Mutating a nanobody against a helical face of an ATPase

The surface this nanobody covers is helical, with small alanines and larger hydrophobic side chains lying beside positively charged lysines. It belongs to an ATPase, of which the sequence here may be a single domain.

Target sequence: MSLKDELIRKAETQLEEWEKQADSLKAKAKAKEAEAENEKASADIQQSASDALRSVEEKISDGRKKLDELKESGEDNIDSLREKLSDLVGPGDKS

Starting nanobody: EVQLLESGGGEVQPGGSLRLSCAASGFTFRLYEMSWYRQAPGKQREWVSTIDFDGSTNYAESVKGRFTISRDNAKNTLYLQMSSLRAEDTAVYYCAKARGLGPSEEEEDYDYWGQGTLVTVKP

This is the structural model for those sequences.
Amino acid sequence: MSLKDELIRKAETQLEEWEKQADSLKAKAKAKEAEAENEKASADIQQSASDALRSVEEKISDGRKKLDELKESGEDNIDSLREKLSDLVGPGDKS
Amino acid sequence: EVQLLESGGGEVQPGGSLRLSCAASGFTFRLYEMSWYRQAPGKQREWVSTIDFDGSTNYAESVKGRFTISRDNAKNTLYLQMSSLRAEDTAVYYCAKARGLGPSEEEEDYDYWGQGTLVTVKP
């Protein structure tokens, strides 16, 4: 099991978790909108959901690009990519 | 690592007021439903109040009209403003972070908890 394969697995797991969280938040927002008392309340919920999701969806988009770059990299580039991937795979393992 | 740190507890007379704070770090605070729970000596921990990502709030019937939950997403801080305090409000108050971004309806849906801050309402 190579370092590259380990990092790919960690990155894929993190992306799946963020995608599940984004879907959960979207579903919660949709349910809240369905129970909203008026059009203004529904619009306020929509805006709040968009604001909350922005950073997660940016992380997902960025993470997919970095995962593709990782998959195309040779083993000698992995250390340089690890720093770029820290929000996907965590900063924790300096060793 | 998620950290939650409560402060603002203390001793007050009946009818008094206190404001609790919970400083959050290690996660994207604005995304998560946050709650206050409390535990009196010898009793089970009970839910007090919840605030969601959209600012919507909910309260236990026993505190409705007396407590106000709020959040400051810029400061990553959750608050509980307590007024008209009674002896039965004496407890350790805990800040809790929801496990995920979906609905959080039970205590087990919260995965990180602060160490608590003690509120004592004198007889």

Residues are numbered sequentially along each chain, not by an antibody scheme. All structures and outcomes here come from computation, not from measurement. Each round makes one mutation in the reference, the best design so far, which at first is the starting nanobody.

Round 1. Asp54, in the binder's CDR2 loop, rests against target Lys32 and forms a salt bridge with it. What happens with glutamate in place of Asp54? Prediction: Computed binding goes down. The variant has no reliably placed pose. Since the charge is unchanged, the extra length of glutamate may be what suits this site poorly.

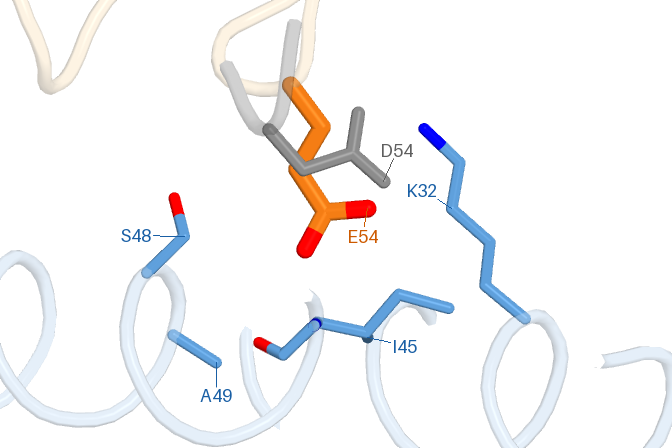
Glutamate in place of Asp54, with the old side chain gray, the new one orange, and target Lys32, Ile45, Ser48 and Ala49 blue. Here and below, any dashes link polar atoms that lie close in one sampled model; the discussion ignores those that don't recur across predictions.

Round 2. The binder's Glu33, in CDR1, makes a salt bridge with target Lys28. How does alanine in place of Glu33 fare? Prediction: Predicted affinity is far lower. No dependable complex emerges. Alanine has neither the reach nor the charge to pair with a lysine, which probably accounts for the loss.

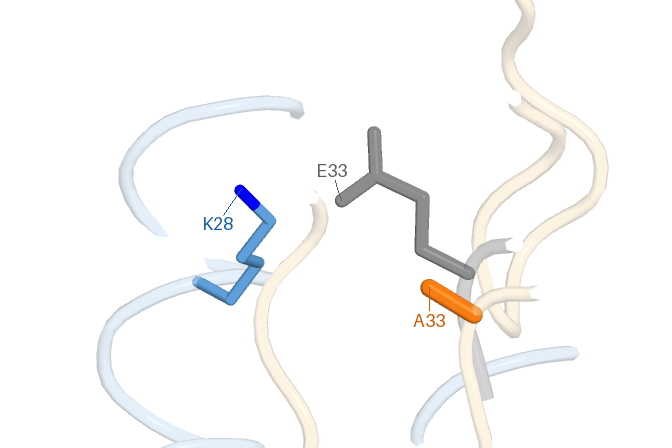
Alanine in place of Glu33, with target Lys28.

Round 3. Gly100, in the binder's CDR3, only grazes target Gln21. What does threonine in place of Gly100 do? Prediction: Predicted binding is about the same, and the reference stays. Thr100 finds no lasting partner. Elsewhere, binder Phe53 gains contact with target Ala29, while the backbone of binder Gly102 loses its hydrogen bond to target Lys28. The added side chain seems to contribute little.

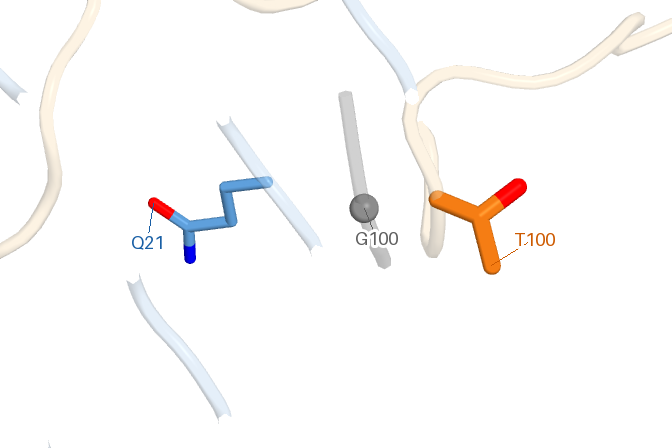
Threonine in place of Gly100, with target Gln21.

Round 4. Ser56, in the binder's CDR2, hydrogen-bonds to target Lys32. What should we expect from tyrosine in place of Ser56? Prediction: The variant is inferior by the score, and its position on the target is uncertain. Tyrosine also has a hydroxyl, but carries it beyond a bulky ring, probably too far out to stand in for serine's.

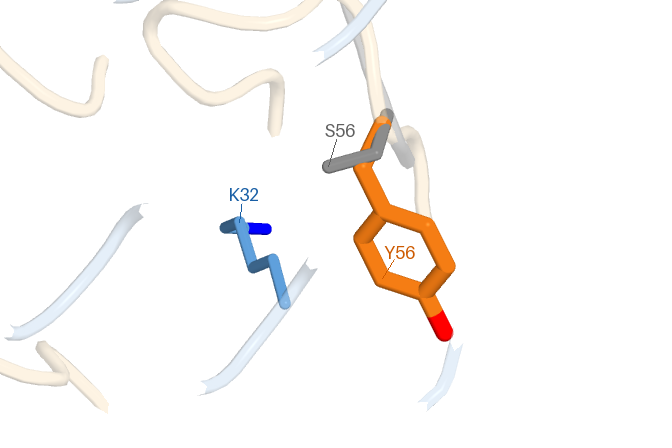
Tyrosine in place of Ser56, with target Lys32.

Round 5. The binder's Tyr32, in CDR1, makes only faint contact with target Gln21. Does lysine in place of Tyr32 change anything? Prediction: Predicted binding is weaker. There is no trustworthy pose, and so faint a contact hardly explains the drop. One possibility is that an aromatic ring here helps support the binding loops.

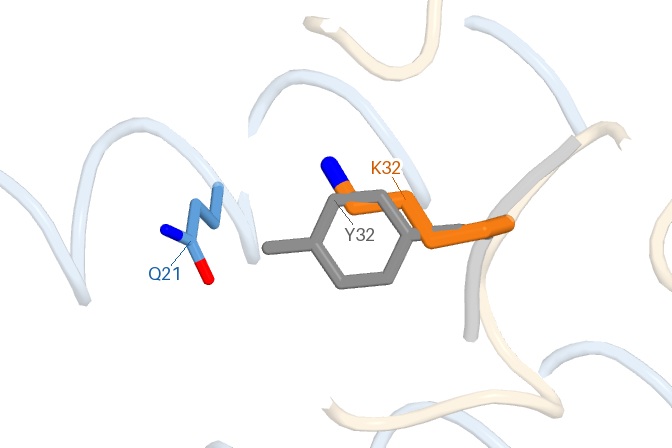
Lysine in place of Tyr32, with target Gln21.

Round 6. Leu31, in the binder's CDR1, lies against target Ala52 and Val56. What follows from phenylalanine in place of Leu31? Prediction: Computed binding is essentially level, so leucine stays. The pose shifts, and the ring reaches target Gln21, Leu25 and Leu53 as well as the old partners. Binder Arg30, Phe53 and Leu101 pick up target Ala52, Ala29 and Ser24, respectively. However, target Lys28 loses its salt bridge to binder Glu33 and its hydrogen bond to the Gly102 backbone. Added packing and lost polar contacts may roughly cancel.

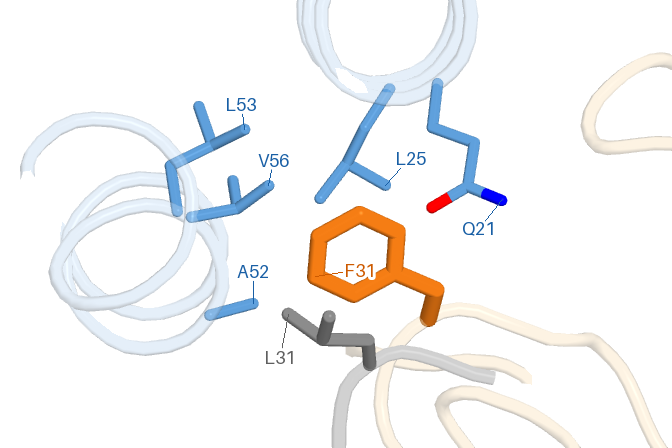
Phenylalanine in place of Leu31, with target Gln21, Leu25, Ala52, Leu53 and Val56.

Round 7. In CDR3, the binder's Leu101 sits on target Gln21 and Leu25. How does phenylalanine in place of Leu101 compare? Prediction: Predicted affinity is far higher, and this variant becomes the reference. Phe101 keeps both partners and adds target Ser24. Binder Arg30 gains target Ala52 and binder Phe53 gains target Ala29, though the Gly102 backbone lets go of target Lys28. A broad, flat ring probably covers this stretch of helix more fully than leucine does.

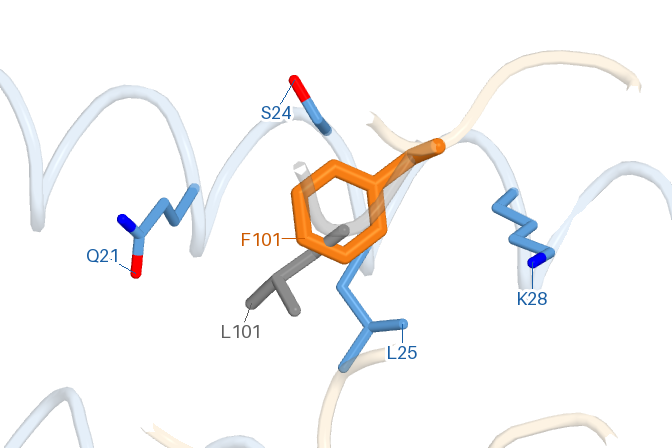
Phenylalanine in place of Leu101, with target Gln21, Ser24, Leu25 and Lys28.

Round 8. In the new reference, Thr28 of the binder's CDR1 hydrogen-bonds to target Lys59. What comes of tyrosine in place of Thr28? Prediction: Computed binding goes down sharply. The nanobody cannot be placed with confidence. The long, rigid ring may be too large for a site that accommodates a compact, branched side chain.

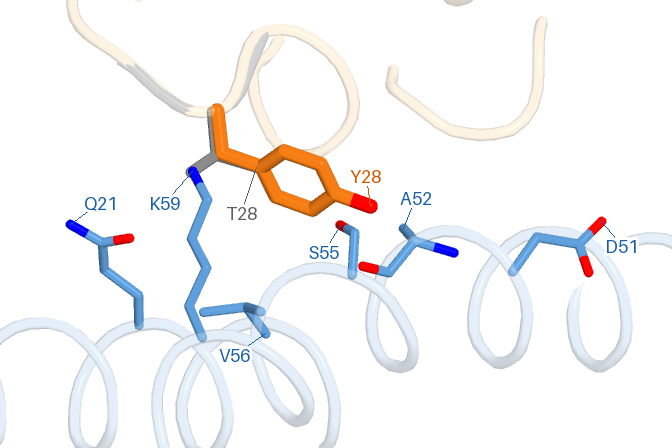
Tyrosine in place of Thr28, laid onto the earlier design's pose, with target Gln21, Asp51, Ala52, Ser55, Val56 and Lys59.

Round 9. Binder Glu33 is still paired with target Lys28. What if the charge is reversed, with lysine in place of Glu33? Prediction: Predicted binding is far weaker, and no clear pose results. The mutation would set one positive charge facing another. Together with the alanine result, this suggests that the acid itself matters here.

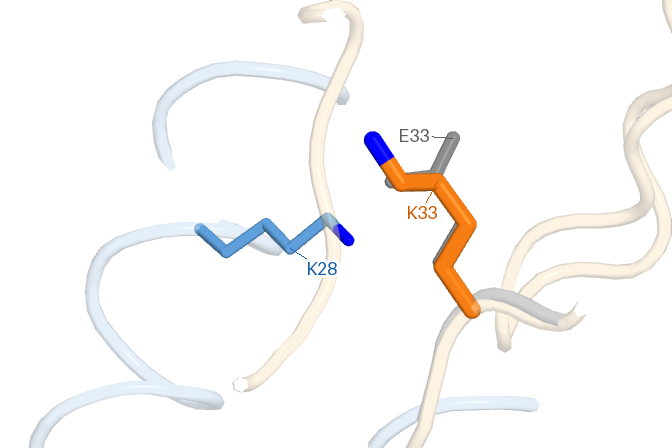
Lysine in place of Glu33, laid onto the earlier design's pose, with target Lys28.

Round 10. Phe53, in the binder's CDR2, nestles among target Leu25, Lys28, Ala29, Lys32, Ser48 and Ala49. What is the effect of leucine in place of Phe53? Prediction: By the score, this variant is far inferior. Its binding geometry is unresolved. Leucine is hydrophobic too, but probably cannot fill the space that the ring occupies between the small residues and the lysines' hydrocarbon stems.

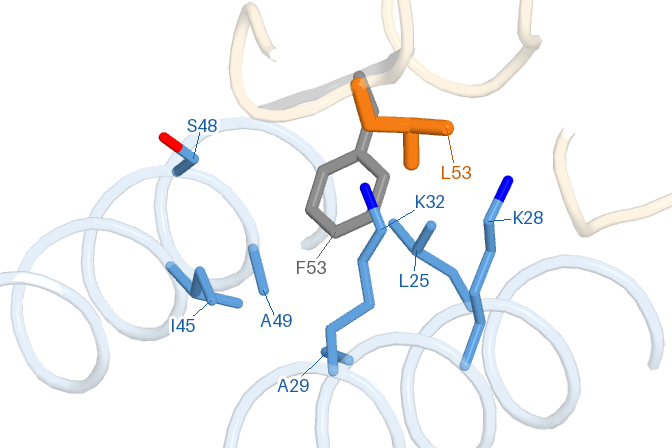
Leucine in place of Phe53, laid onto the earlier design's pose, with target Leu25, Lys28, Ala29, Lys32, Ile45, Ser48 and Ala49.

Round 11. Binder Asp54 leans on target Lys32 and pairs with its charge. Where does serine in place of Asp54 leave the design? Prediction: Predicted affinity is much lower, without a convincing pose. Serine is small and polar but neutral, so the likely cost is the salt bridge.

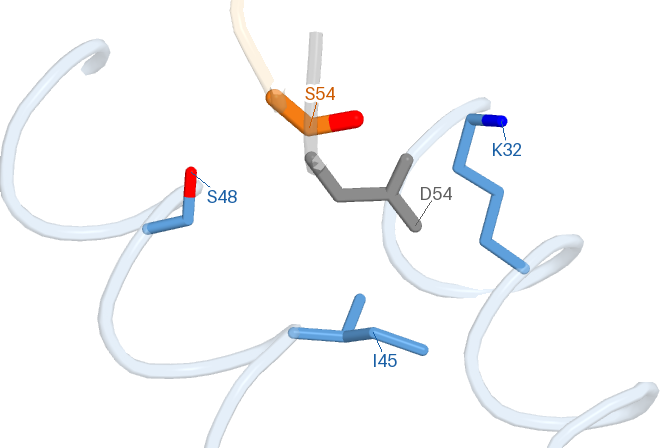
Serine in place of Asp54, with target Lys32, Ile45 and Ser48.

Round 12. In the current reference, binder Tyr32 hydrogen-bonds to target Gln21. What does tryptophan in place of Tyr32 bring? Prediction: Computed binding goes up, and Trp32 joins Phe101 in the reference. Packing against target Gln21 replaces the hydrogen bond. Given the result with lysine, aromatic surface seems more useful at this position than a polar tip.

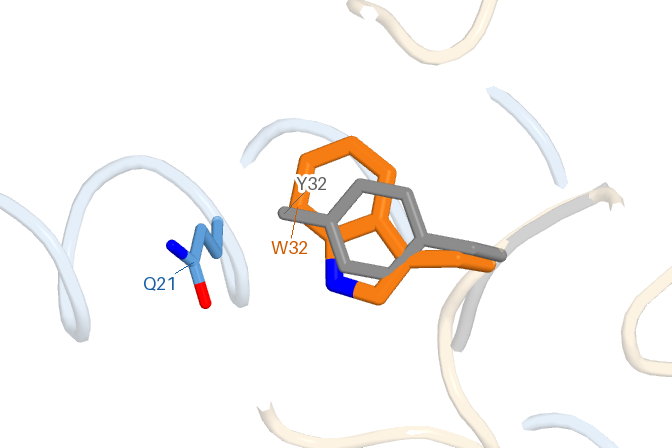
Tryptophan in place of Tyr32, with target Gln21.

Round 13. Binder Ser56 retains its hydrogen bond to target Lys32. How does the design respond to isoleucine in place of Ser56? Prediction: Predicted binding is much weaker. No reliable arrangement of the chains appears. Isoleucine's side chain cannot form a hydrogen bond and, like tyrosine's, adds bulk, so this position appears to need something small and polar.

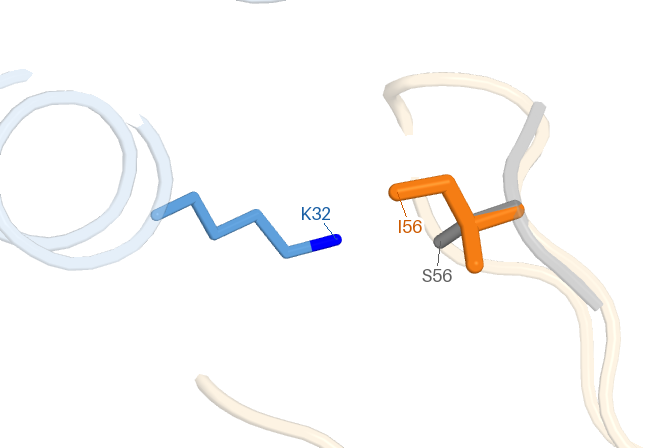
Isoleucine in place of Ser56, laid onto the earlier design's pose, with target Lys32.

Round 14. Binder Thr28 now just brushes target Gln21, Ser55 and Lys59. What happens with isoleucine in place of Thr28? Prediction: The variant is superior by the score and becomes the reference, carrying Ile28, Trp32 and Phe101. Ile28 settles against target Trp18, Val56 and Lys59. It branches close to the backbone as threonine does, and probably reaches this largely hydrophobic patch without the bulk of tyrosine.

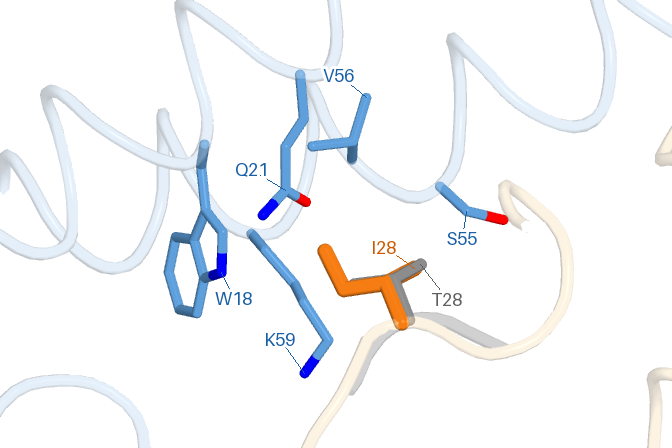
Isoleucine in place of Thr28, with target Trp18, Gln21, Ser55, Val56 and Lys59.

Round 15. The salt bridge from binder Asp54 to target Lys32 persists in this reference. What about leucine in place of Asp54? Prediction: Computed binding goes down steeply, leaving the pose in doubt. Leucine resembles aspartate in outline but offers the lysine no countercharge, which suggests that shape alone is not enough.

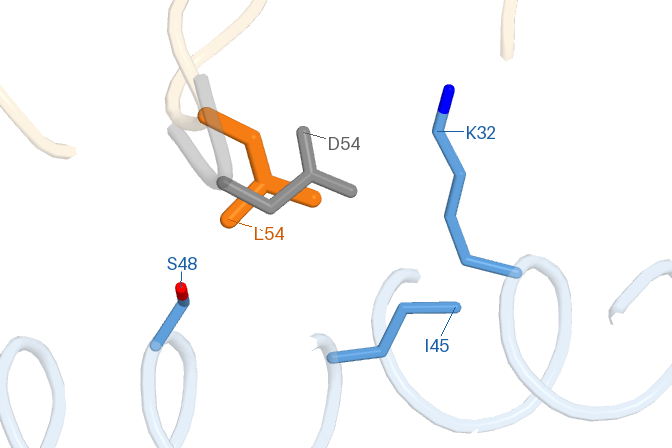
Leucine in place of Asp54, with target Lys32, Ile45 and Ser48.

Round 16. The ring of binder Phe53 touches target Lys28 and Lys32, along with Leu25, Ala29, Ser48 and Ala49. How does glutamate in place of Phe53 fare among them? Prediction: Predicted affinity is far lower. The nanobody adopts a different pose, in which Glu53 forms salt bridges with target Lys26 and Lys30. The original site apparently favors a nonpolar ring despite its lysines, and the new charge pairs do not seem to compensate.

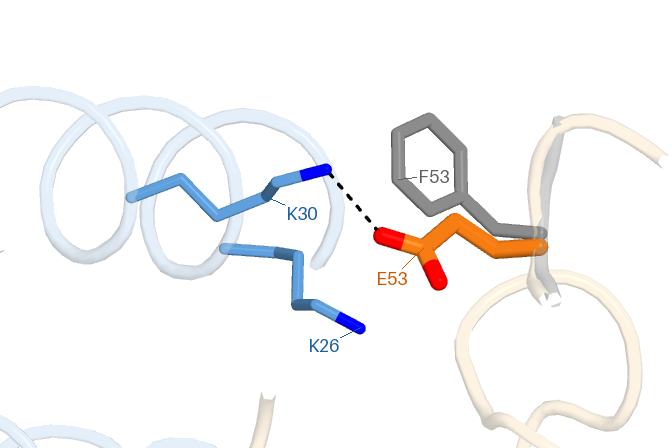
Glutamate in place of Phe53, with the old binder laid onto the new pose and target Lys26 and Lys30 drawn.

Round 17. Consider the same ring, lying across target Leu25, Lys28, Ala29, Lys32, Ser48 and Ala49. What does valine in place of the binder's Phe53 do? Prediction: The design is far inferior by the score and has no well-defined pose. Valine is smaller even than leucine, and presumably leaves much of this surface uncovered.

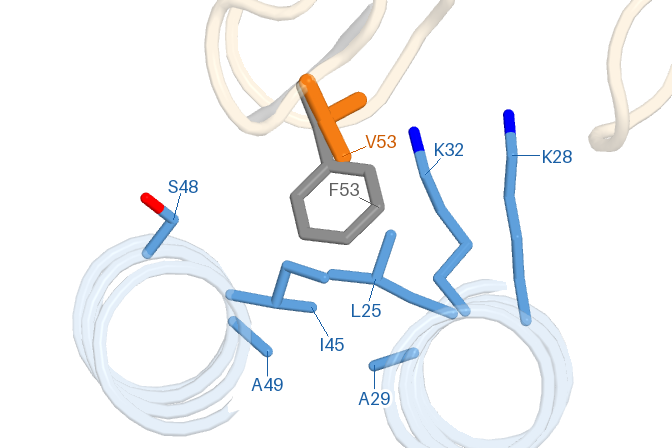
Valine in place of Phe53, laid onto the earlier design's pose, with target Leu25, Lys28, Ala29, Lys32, Ile45, Ser48 and Ala49.

Round 18. Binder Asp54 forms an ion pair with target Lys32. What results from lysine in place of Asp54? Prediction: Predicted binding is far weaker. The complex is too uncertain to read contacts from, but repulsion between the lysines is a plausible cause. All the mutations at this position point toward a side chain that is both short and negative.

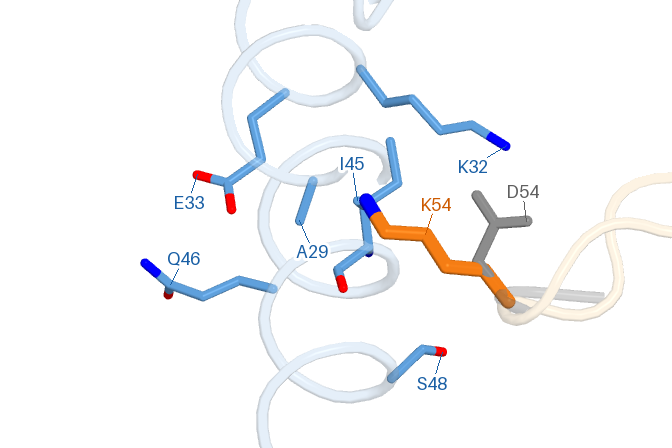
Lysine in place of Asp54, laid onto the earlier design's pose, with the target's Ala29, Lys32, Glu33, Ile45, Gln46 and Ser48.

Round 19. Binder Phe101 now covers target Gln21, Ser24, Leu25 and Lys28. How does glutamine in place of Phe101 compare? Prediction: Computed binding goes down a long way, and the reference stands. Gln101 makes a backbone hydrogen bond to target Lys28, but the ring's packing is gone. A flexible polar side chain seems a poor substitute for a broad nonpolar one.

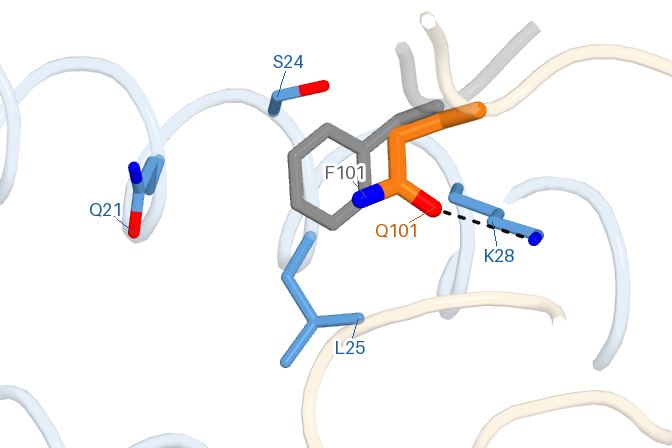
Glutamine in place of Phe101, with target Gln21, Ser24, Leu25 and Lys28.

The best design overall is the reference from round 14, with isoleucine in place of Thr28, tryptophan in place of Tyr32 and phenylalanine in place of Leu101. Its predicted affinity is far higher than that of the starting nanobody, and its interface is modelled with confidence.

Final nanobody: EVQLLESGGGEVQPGGSLRLSCAASGFIFRLWEMSWYRQAPGKQREWVSTIDFDGSTNYAESVKGRFTISRDNAKNTLYLQMSSLRAEDTAVYYCAKARGFGPSEEEEDYDYWGQGTLVTVKP

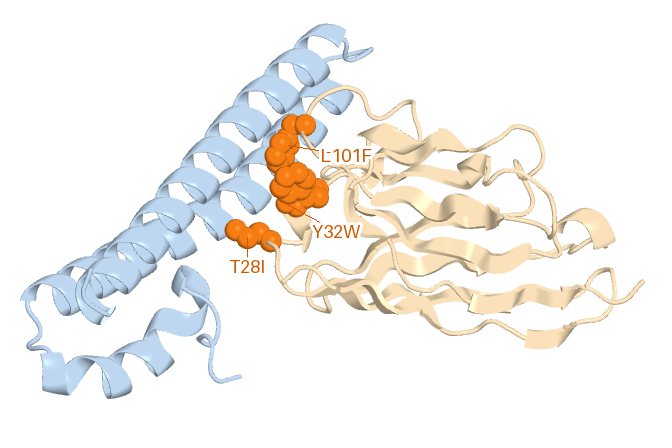
The whole final complex, with the target pale blue, the binder pale orange, and the side chains that differ from the start as orange spheres.

What, then, does this target want from a binder? The predictions favor acids facing its Lys28 and Lys32. Binder Glu33 pairs with the former, Asp54 with the latter, and Asp52, which no round tests, with both. Aspartate outranks even glutamate at position 54, and the small, polar Ser56 adds a hydrogen bond to target Lys32.

Beside these charges, the predictions favor aromatic rings on the binder: Phe53 among target Leu25, Ala29, Ala49 and the lysines, Phe101 across the helix from target Gln21 to Lys28, and Trp32 against target Gln21. At binder position 28 they favor a compact hydrophobic side chain, isoleucine, against target Trp18 and Val56. Binder Arg30 and Leu31 complete the contact around target Ala52. Phenylalanine at binder position 31 or threonine at 100 makes little predicted difference in the starting design.

The changes to avoid, by these predictions, are removing or reversing the binder's charges at 33 and 54, trading its rings at 32, 53 and 101 for aliphatic, polar or charged side chains, adding bulk at 56, and placing a ring as large as tyrosine's at 28.